# Side-chain substitutions in a minibinder against an Hpt domain

Target, an Hpt domain-containing protein from Pedobacter: MCDSNNVDKPLNLSYLEKISGTNTKFIITTIDLFNSHVPKLMEEIEDAIALQNWDKIAFLVHKMKTSFGYLGREDIIEDLLEIEQFALTKVGVANIVFCFGHVKASINKLSAQLIHYKNQLAN

Starting binder, a 72-residue minibinder: PPAYLNEEDDEMSEFEKTMLKLAADAFKSGYLLFAKEILKLEYENFPYAFLKEIKKESPEFIEFWKEVKKEL

The predicted pose of the binder on its target:
């Protein structure tokens, strides 16, 4: 079940910080790549939902899941797995629109948090 | 990988391809933990596509990947 509480989750980049060491450019580049790429995937998913192309929805949400591993958002990954399951089984597909609405809100908040974090690194 | 994932459906997006290039740059600059963790994540999520993409990288980085793979 998609969890609306994920929208309010605070930013935690401890994993990305650990693997980046002293070089904040890796963090900044990862943030920039996420924010340039994920909105395009979200648009593609919305188009696939409108066309009721269940197999394409499953494929696209699978691809999008990997973007959140670097950002420590396993909660978003779990929600995307649920959407993927609805699309693959074609059982309960009405839930896809509802769940993706919550995922979209979570991703938009995350994107804003990442931009704020990046700006604070510059200061 | 997911049960439905097969070789013809396994595709890295431009995001993952760019992250692989960033990992190669990190390797060249001595940031080996960053490079290693990116390689692990991309192989885990894109086992067929990643093996095709890593072949495009420098021989030194491919050798590094082979060492990382031994830990998996």

The site is mostly helical. Target I19, F26, L33 and Y70 form a largely hydrophobic surface under the binder's first two helices. A more polar stretch, including target H62, T66 and E84, meets the binder's N-terminal loop and nearby helix ends. All structures and changes in binding described here are computed, not measured. Each design is built on and compared with the template, the best binder up to that point.

## Helix 1 and the N-terminal loop

Once T18G is made in helix 1, the binder is predicted to grip the target far more tightly than the starting sequence does. Threonine rests against target L33, which glycine hardly reaches. Binder E11 gains a salt bridge to target K63 and binder S13 also meets that lysine, while some contacts with target H37 and I19 lapse. Removing the side chain may let the helix settle differently and bring the loop toward the lysine. This design becomes the template.

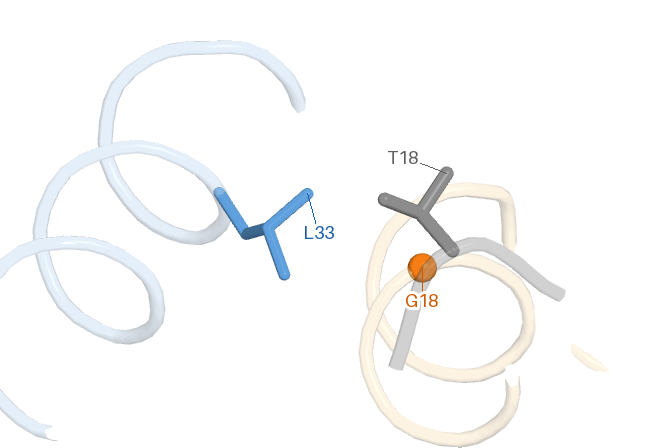
T18G beside target L33, with the old side chain in gray, the new residue in orange and the target in blue. Throughout, dashed lines are the polar contacts of just the one model drawn; the text follows the consensus of the predictions, so the two can differ.

The A26I variant, altered further along helix 1, performs far worse than the template in the prediction. Both alanine and isoleucine touch target F26, but binder Y31 loses target N23 as binder F34 picks up target S20. The branched side chain probably needs more room than this spot offers.

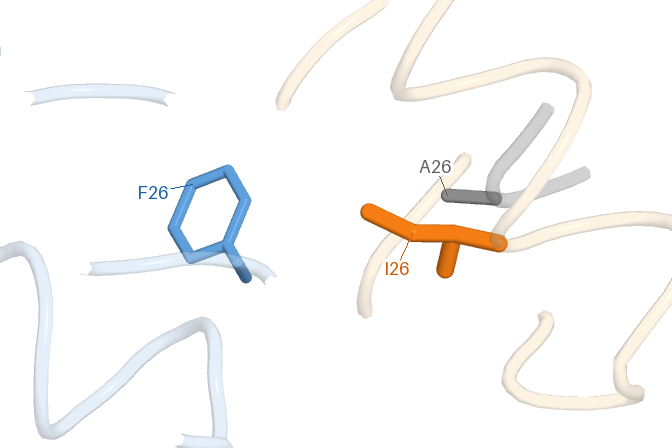
A26I next to target F26.

For L5R, in the N-terminal loop, the computed binding is about unchanged. Leucine lies against target H62, whereas arginine only grazes target A58 and E84 and forms no salt bridge. The leucine contact seems to contribute little, and the template stays as it is.

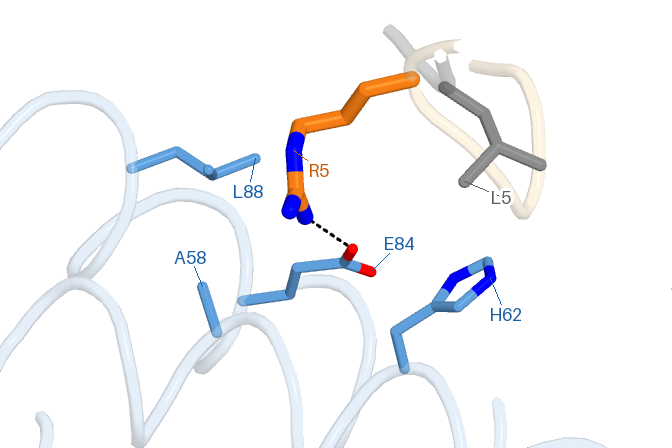
L5R with target A58, H62, E84 and L88.

A26Y greatly weakens predicted binding. Tyrosine still meets target F26 and binder helix 2 gains contacts, but binder Y31 again leaves target N23. Binder M19 also loses target L33, and binder E16 gives up a hydrogen bond to target S67. As with isoleucine, extra bulk appears to disturb the surrounding interface.

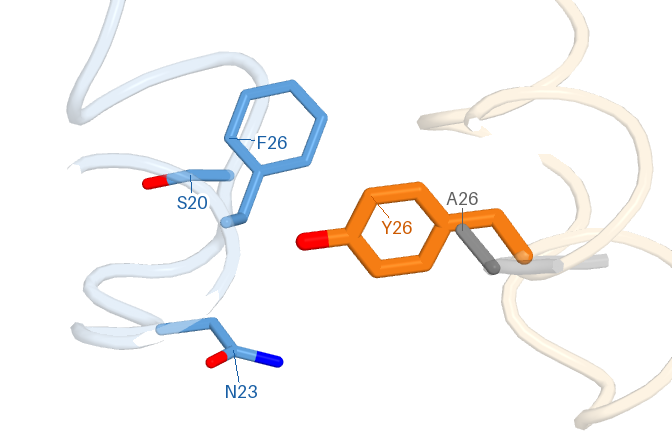
A26Y with target S20, N23 and F26.

E11D, in the N-terminal loop, is expected to leave the binder holding the target about as tightly. Aspartate preserves both the contact with target F59 and the salt bridge to target K63, suggesting that the charge matters more than the length of the side chain. The template keeps E11.

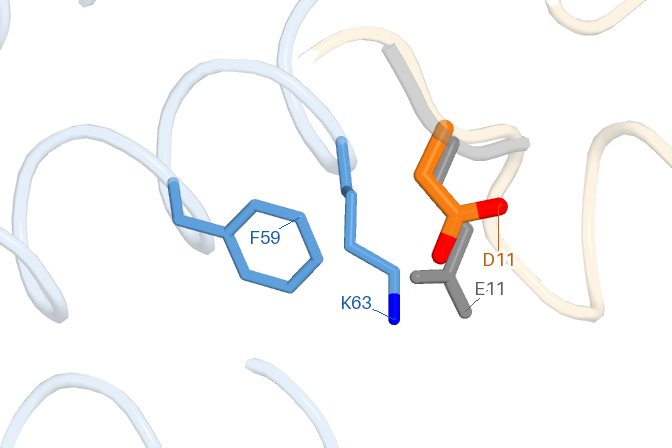
E11D beside target F59 and K63.

With D10N in the loop and M19H in helix 1, the modelled grip is far looser than the template's. Binder D10 hydrogen-bonds to target H62, while asparagine finds no lasting partner. Histidine retains methionine's neighbours, target T30, L33 and Y70, and adds a hydrogen bond to that threonine. A polar ring may suit this greasy patch less well than flexible methionine, but the cost cannot be assigned to either substitution alone.

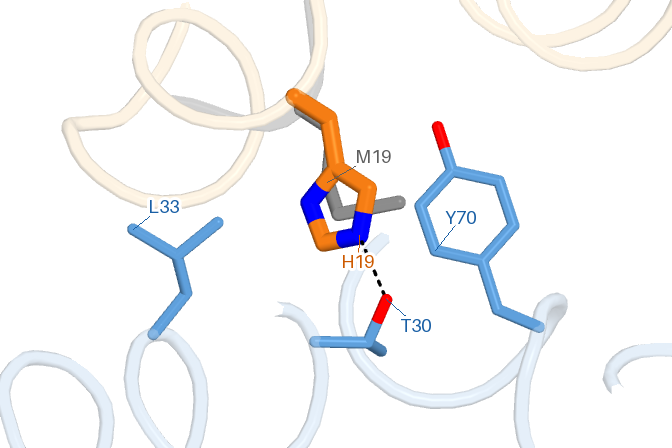
M19H among target T30, L33 and Y70.

The variant carrying Y4F and E14D is predicted to perform on par with the template. In the loop, tyrosine touches target E84, and phenylalanine has no stable contact. At the start of helix 1, aspartate meets target H37 as glutamate does. Both conservative changes seem tolerated, and neither is carried forward.

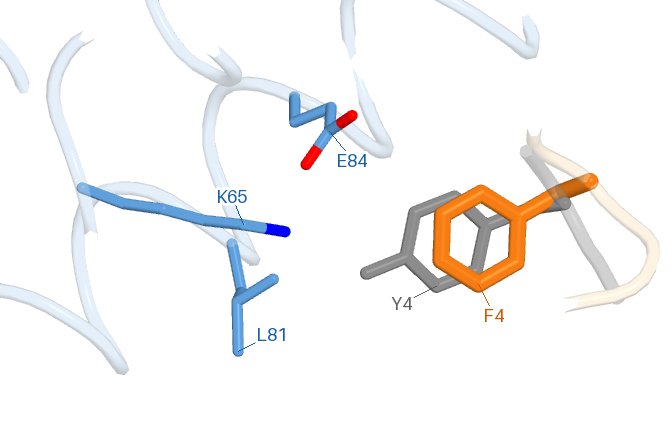
Y4F with target K65, L81 and E84.

## The helices over the hydrophobic surface

For G18I, the prediction is much weaker binding. Isoleucine restores the contact with target L33, and the contacts with target H37 and I19 seen with threonine return. Binder E11 and S13, however, lose target K63, salt bridge included. Threonine and isoleucine differ in polarity yet give the same pattern, which points to their branched bulk as the likely problem.

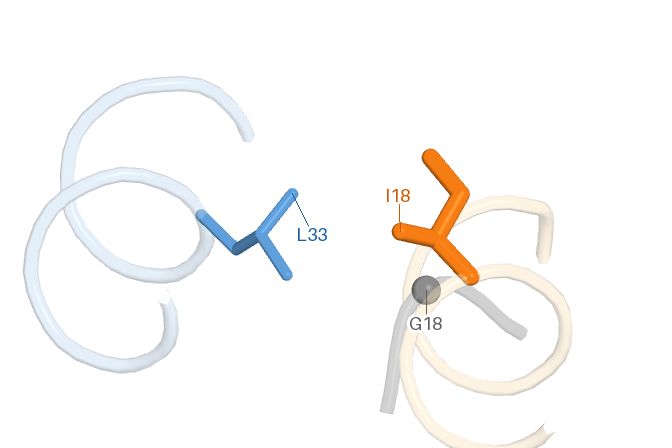
G18I against target L33.

Together, F15Q and E16Q leave predicted binding essentially unchanged. Binder F15, early in helix 1, nestles among target T30, L33, F34, S67 and Y70. Glutamine keeps target L33, reaches target H37 and hydrogen-bonds to target S67. Next door, binder Q16 touches target T66 without glutamate's hydrogen bonds, and the salt bridge to target K63 disappears. New contacts, including some from binder P2 and Y4, may offset these losses. The pair is not kept.

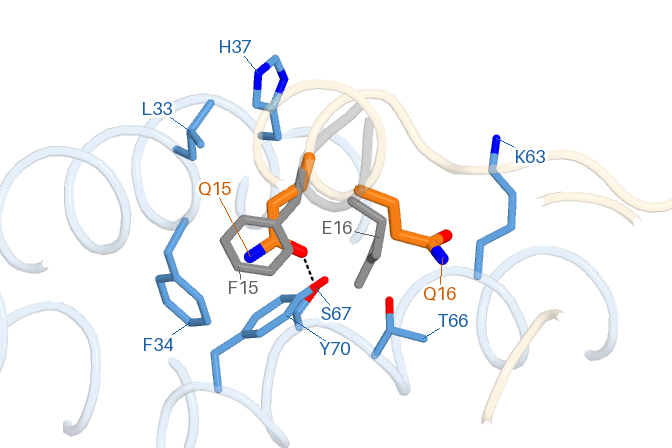
F15Q and E16Q with target L33, F34, H37, K63, T66, S67 and Y70.

F34Y, in binder helix 2, is expected to leave the binder attached much less tightly. The ring still lies against target I19 and F26, and its hydroxyl hydrogen-bonds to target T30, while binder E16 loses its bond to the backbone of target S67. Burying a hydroxyl here may cost more than the new bond repays, though the contacts alone do not explain so large a drop.

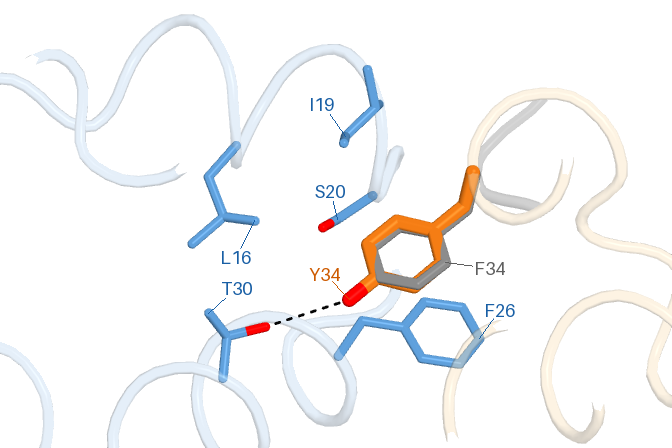
Binder F34Y among target L16, I19, S20, F26 and T30.

Once F15R is made, the binder is predicted to grip about as tightly as the template. Arginine gives up target T30, F34 and Y70, but runs along target L33 and H37 and hydrogen-bonds to target T66 and S67. Its long stem and polar tip plausibly compensate for the missing ring and for the loss of binder E11's salt bridge. The template retains phenylalanine.

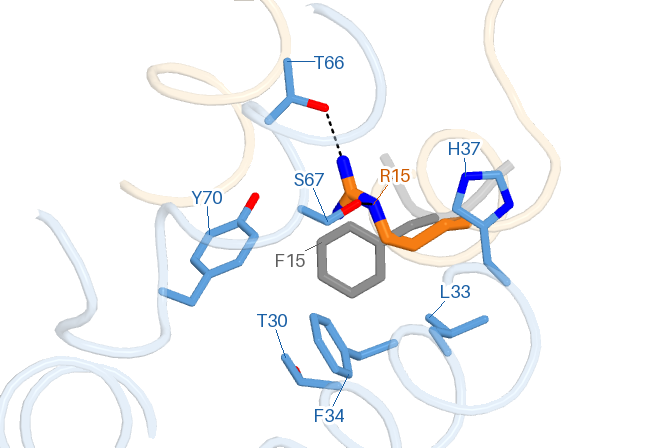
F15R with target T30, L33, F34, H37, T66, S67 and Y70.

The F15D variant fares far worse than the template in the computation. No reliable bound arrangement emerges, so its contacts cannot be described. A short, charged side chain is presumably a poor replacement for a ring that covers target L33, F34 and Y70.

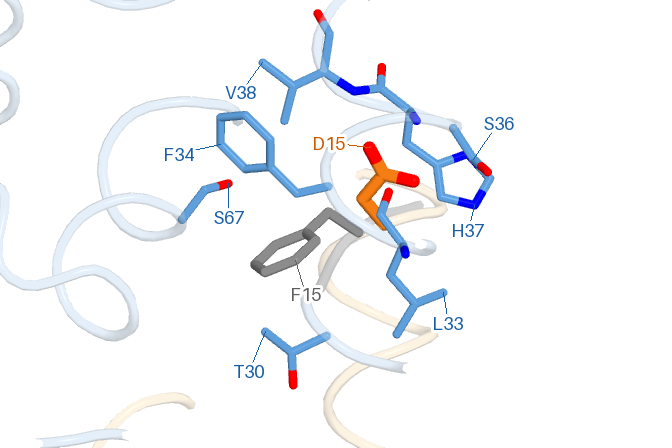
F15D laid onto the template's pose, near target T30, L33, F34, H37 and S67.

For F15Y, computed binding is weakened. Tyrosine keeps most of phenylalanine's neighbours, trades target T30 for H37 and hydrogen-bonds to the backbone of target S67. Binder helix 2 also regains contacts with target I19, so the contacts offer no clear cause. Perhaps the rigid ring must shift to accommodate its hydroxyl, where glutamine and arginine can bend.

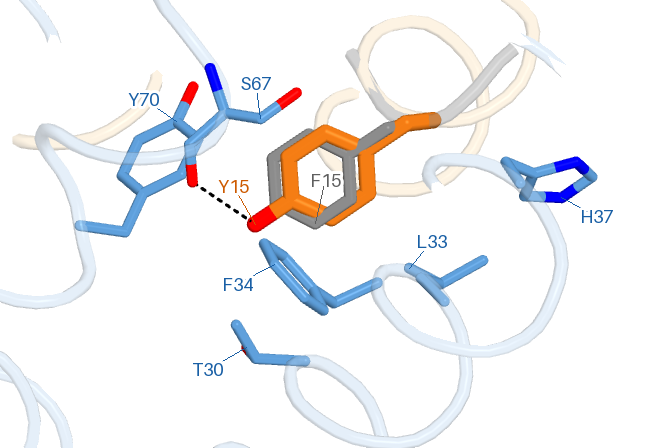
F15Y among target T30, L33, F34, H37, S67 and Y70.

Pairing Y4E in the binder's loop with F34V in its second helix weakens predicted binding. Glutamate loses tyrosine's contact with target E84 and finds no lasting replacement. Valine still touches target F26 but, unlike phenylalanine, does not reach target I19. Since the design with Y4F gives up the same loop contact at no apparent cost, the smaller side chain at binder position 34 is the likelier cause, though the two substitutions are not separated. Neither is kept.

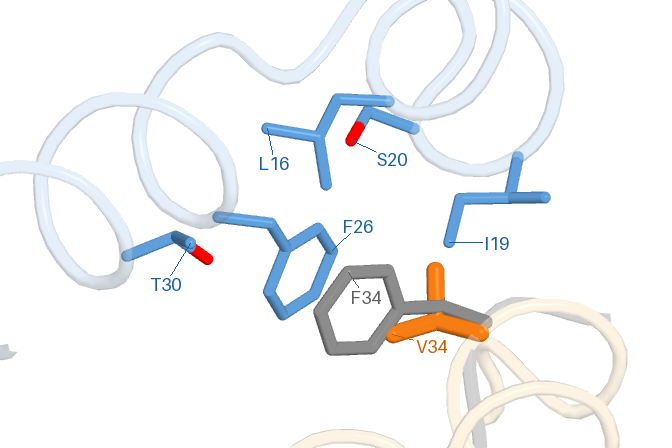
Binder F34V among target L16, I19, S20, F26 and T30.

L22N in helix 1, combined with I38V in helix 2, is expected to leave the binder holding the target more tightly. Asparagine stays against target F26 and T29, as leucine does, and adds hydrogen bonds to target T30 and the backbone of target F26. The smaller valine keeps isoleucine's contact with target Y70. Binder Y31 now hydrogen-bonds to target T22, and the backbones of binder F34 and target I19 pair up, although binder E16 loses its bonds to target S67. The amide's new bonds are a plausible source of the gain, but neither substitution is tested alone. Both enter the template.

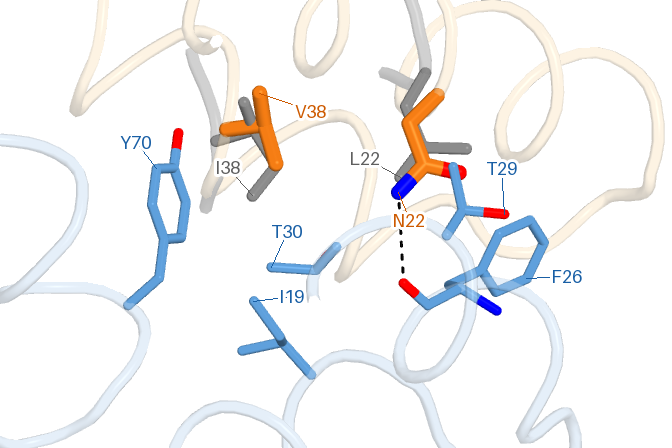
L22N and I38V with target I19, F26, T29, T30 and Y70.

## The ends of helix 1 and the adjoining loop

Once E14Y is made, the modelled grip is looser than the template's. Glutamate touches target H37, and tyrosine extends to target L33 as well. Other contacts form around it, but binder N22 loses its hydrogen bond to target T30 and binder E11 no longer lies as closely against target K63. The ring may nudge helix 1 away from more useful interactions.

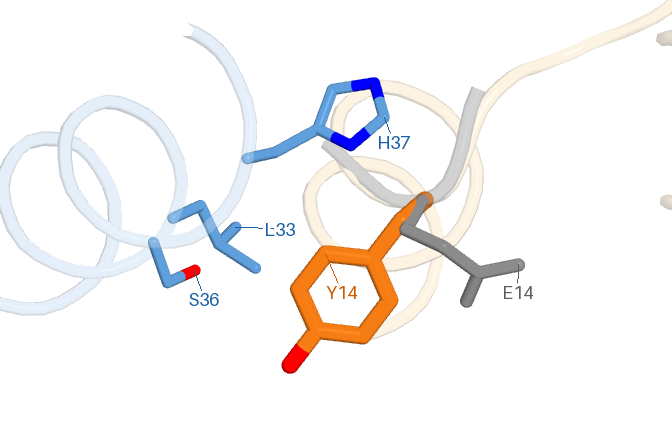
E14Y beside target L33, S36 and H37.

The variant with P2H and F15S is predicted to perform far worse than the template. Proline only brushes target E84, and histidine has no persistent contact. Serine touches just target H37, abandoning phenylalanine's pocket. The binder shifts, and its loop loses contacts with target F59, H62 and L88. The vacated pocket is the likelier cause, though the pair does not separate the two effects.

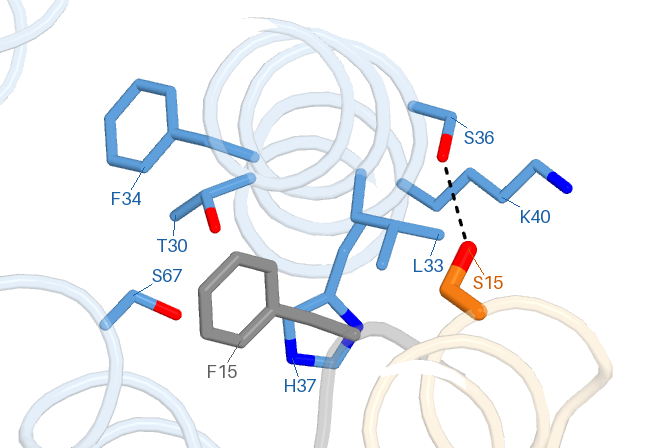
F15S with target T30, L33, F34, H37 and S67.

For D9N, in the N-terminal loop, computed binding is improved relative to the template. Aspartate scarcely reaches target F59, whereas asparagine settles against it, and binder F46 gains a contact with target H62. A neutral amide is probably easier to place beside an aromatic ring than a strongly hydrated carboxylate. D9N joins the template.

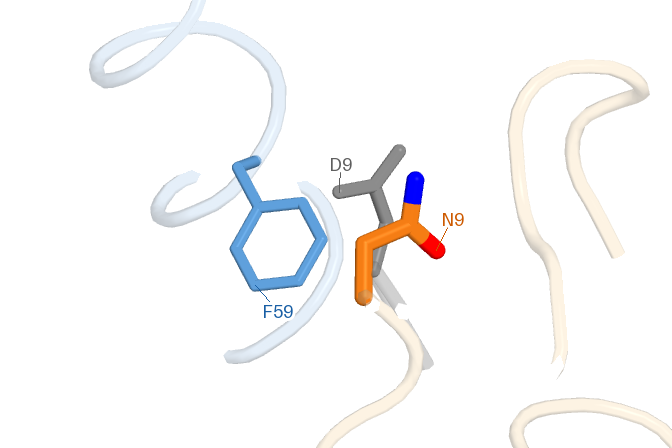
D9N beside target F59.

A26V weakens predicted binding. Valine still touches target F26, but binder N22 loses its hydrogen bonds to target F26 and T30, and binder Y31 loses its bond to target T22. The penalty is smaller than those of isoleucine and tyrosine on the earlier template, consistent with a tight space in which even modest bulk displaces the neighbours. Alanine stays.

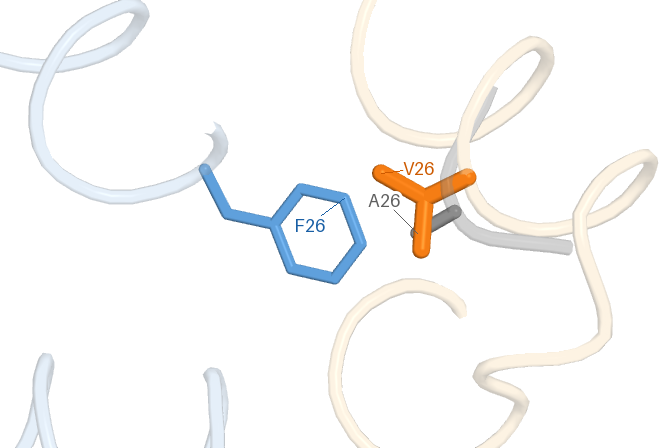
A26V against target F26.

## The whole interface

The best design of the series carries D9N, T18G, L22N and I38V, and is predicted to bind far better than the starting binder.

Its sequence: PPAYLNEENDEMSEFEKGMLKNAADAFKSGYLLFAKEVLKLEYENFPYAFLKEIKKESPEFIEFWKEVKKEL

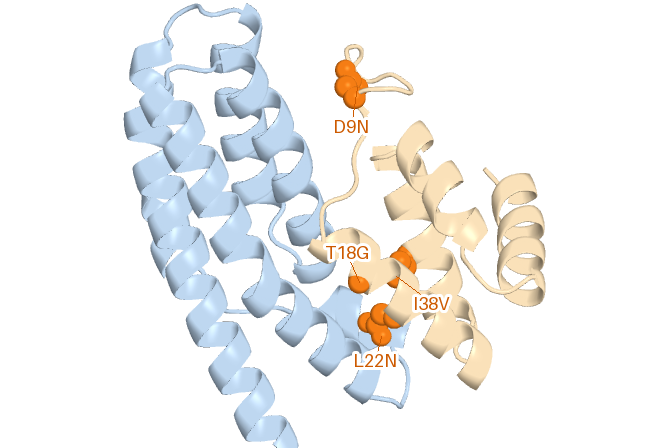
The whole final complex, with the target in pale blue, the binder in pale orange and the side chains that differ from the start as orange spheres.

The predictions favor a hydrophobic centre, with binder F15 and M19 over target L33 and Y70, binder F34 against target I19 and F26, and binder V38 on target Y70. Position 15 also accepts a long, flexible polar side chain, either arginine or, alongside E16Q, glutamine. Aspartate and tyrosine are disfavored there, as is serine when paired with P2H. Tyrosine is also best avoided at binder positions 14 and 34, despite the contacts it adds, and valine at 34 is disfavored when paired with Y4E.

Where helix 1 passes target L33 and F26, the predictions favor very small residues, glycine at binder position 18 and alanine at 26, over branched or bulky ones. Between them, asparagine at 22, favored together with valine at 38, supplies hydrogen bonds to the target helix. In the binder's loop, the preferred arrangement has a neutral amide at 9 against target F59 and either acidic residue at 11 facing target K63, while positions 4 and 5 tolerate some change.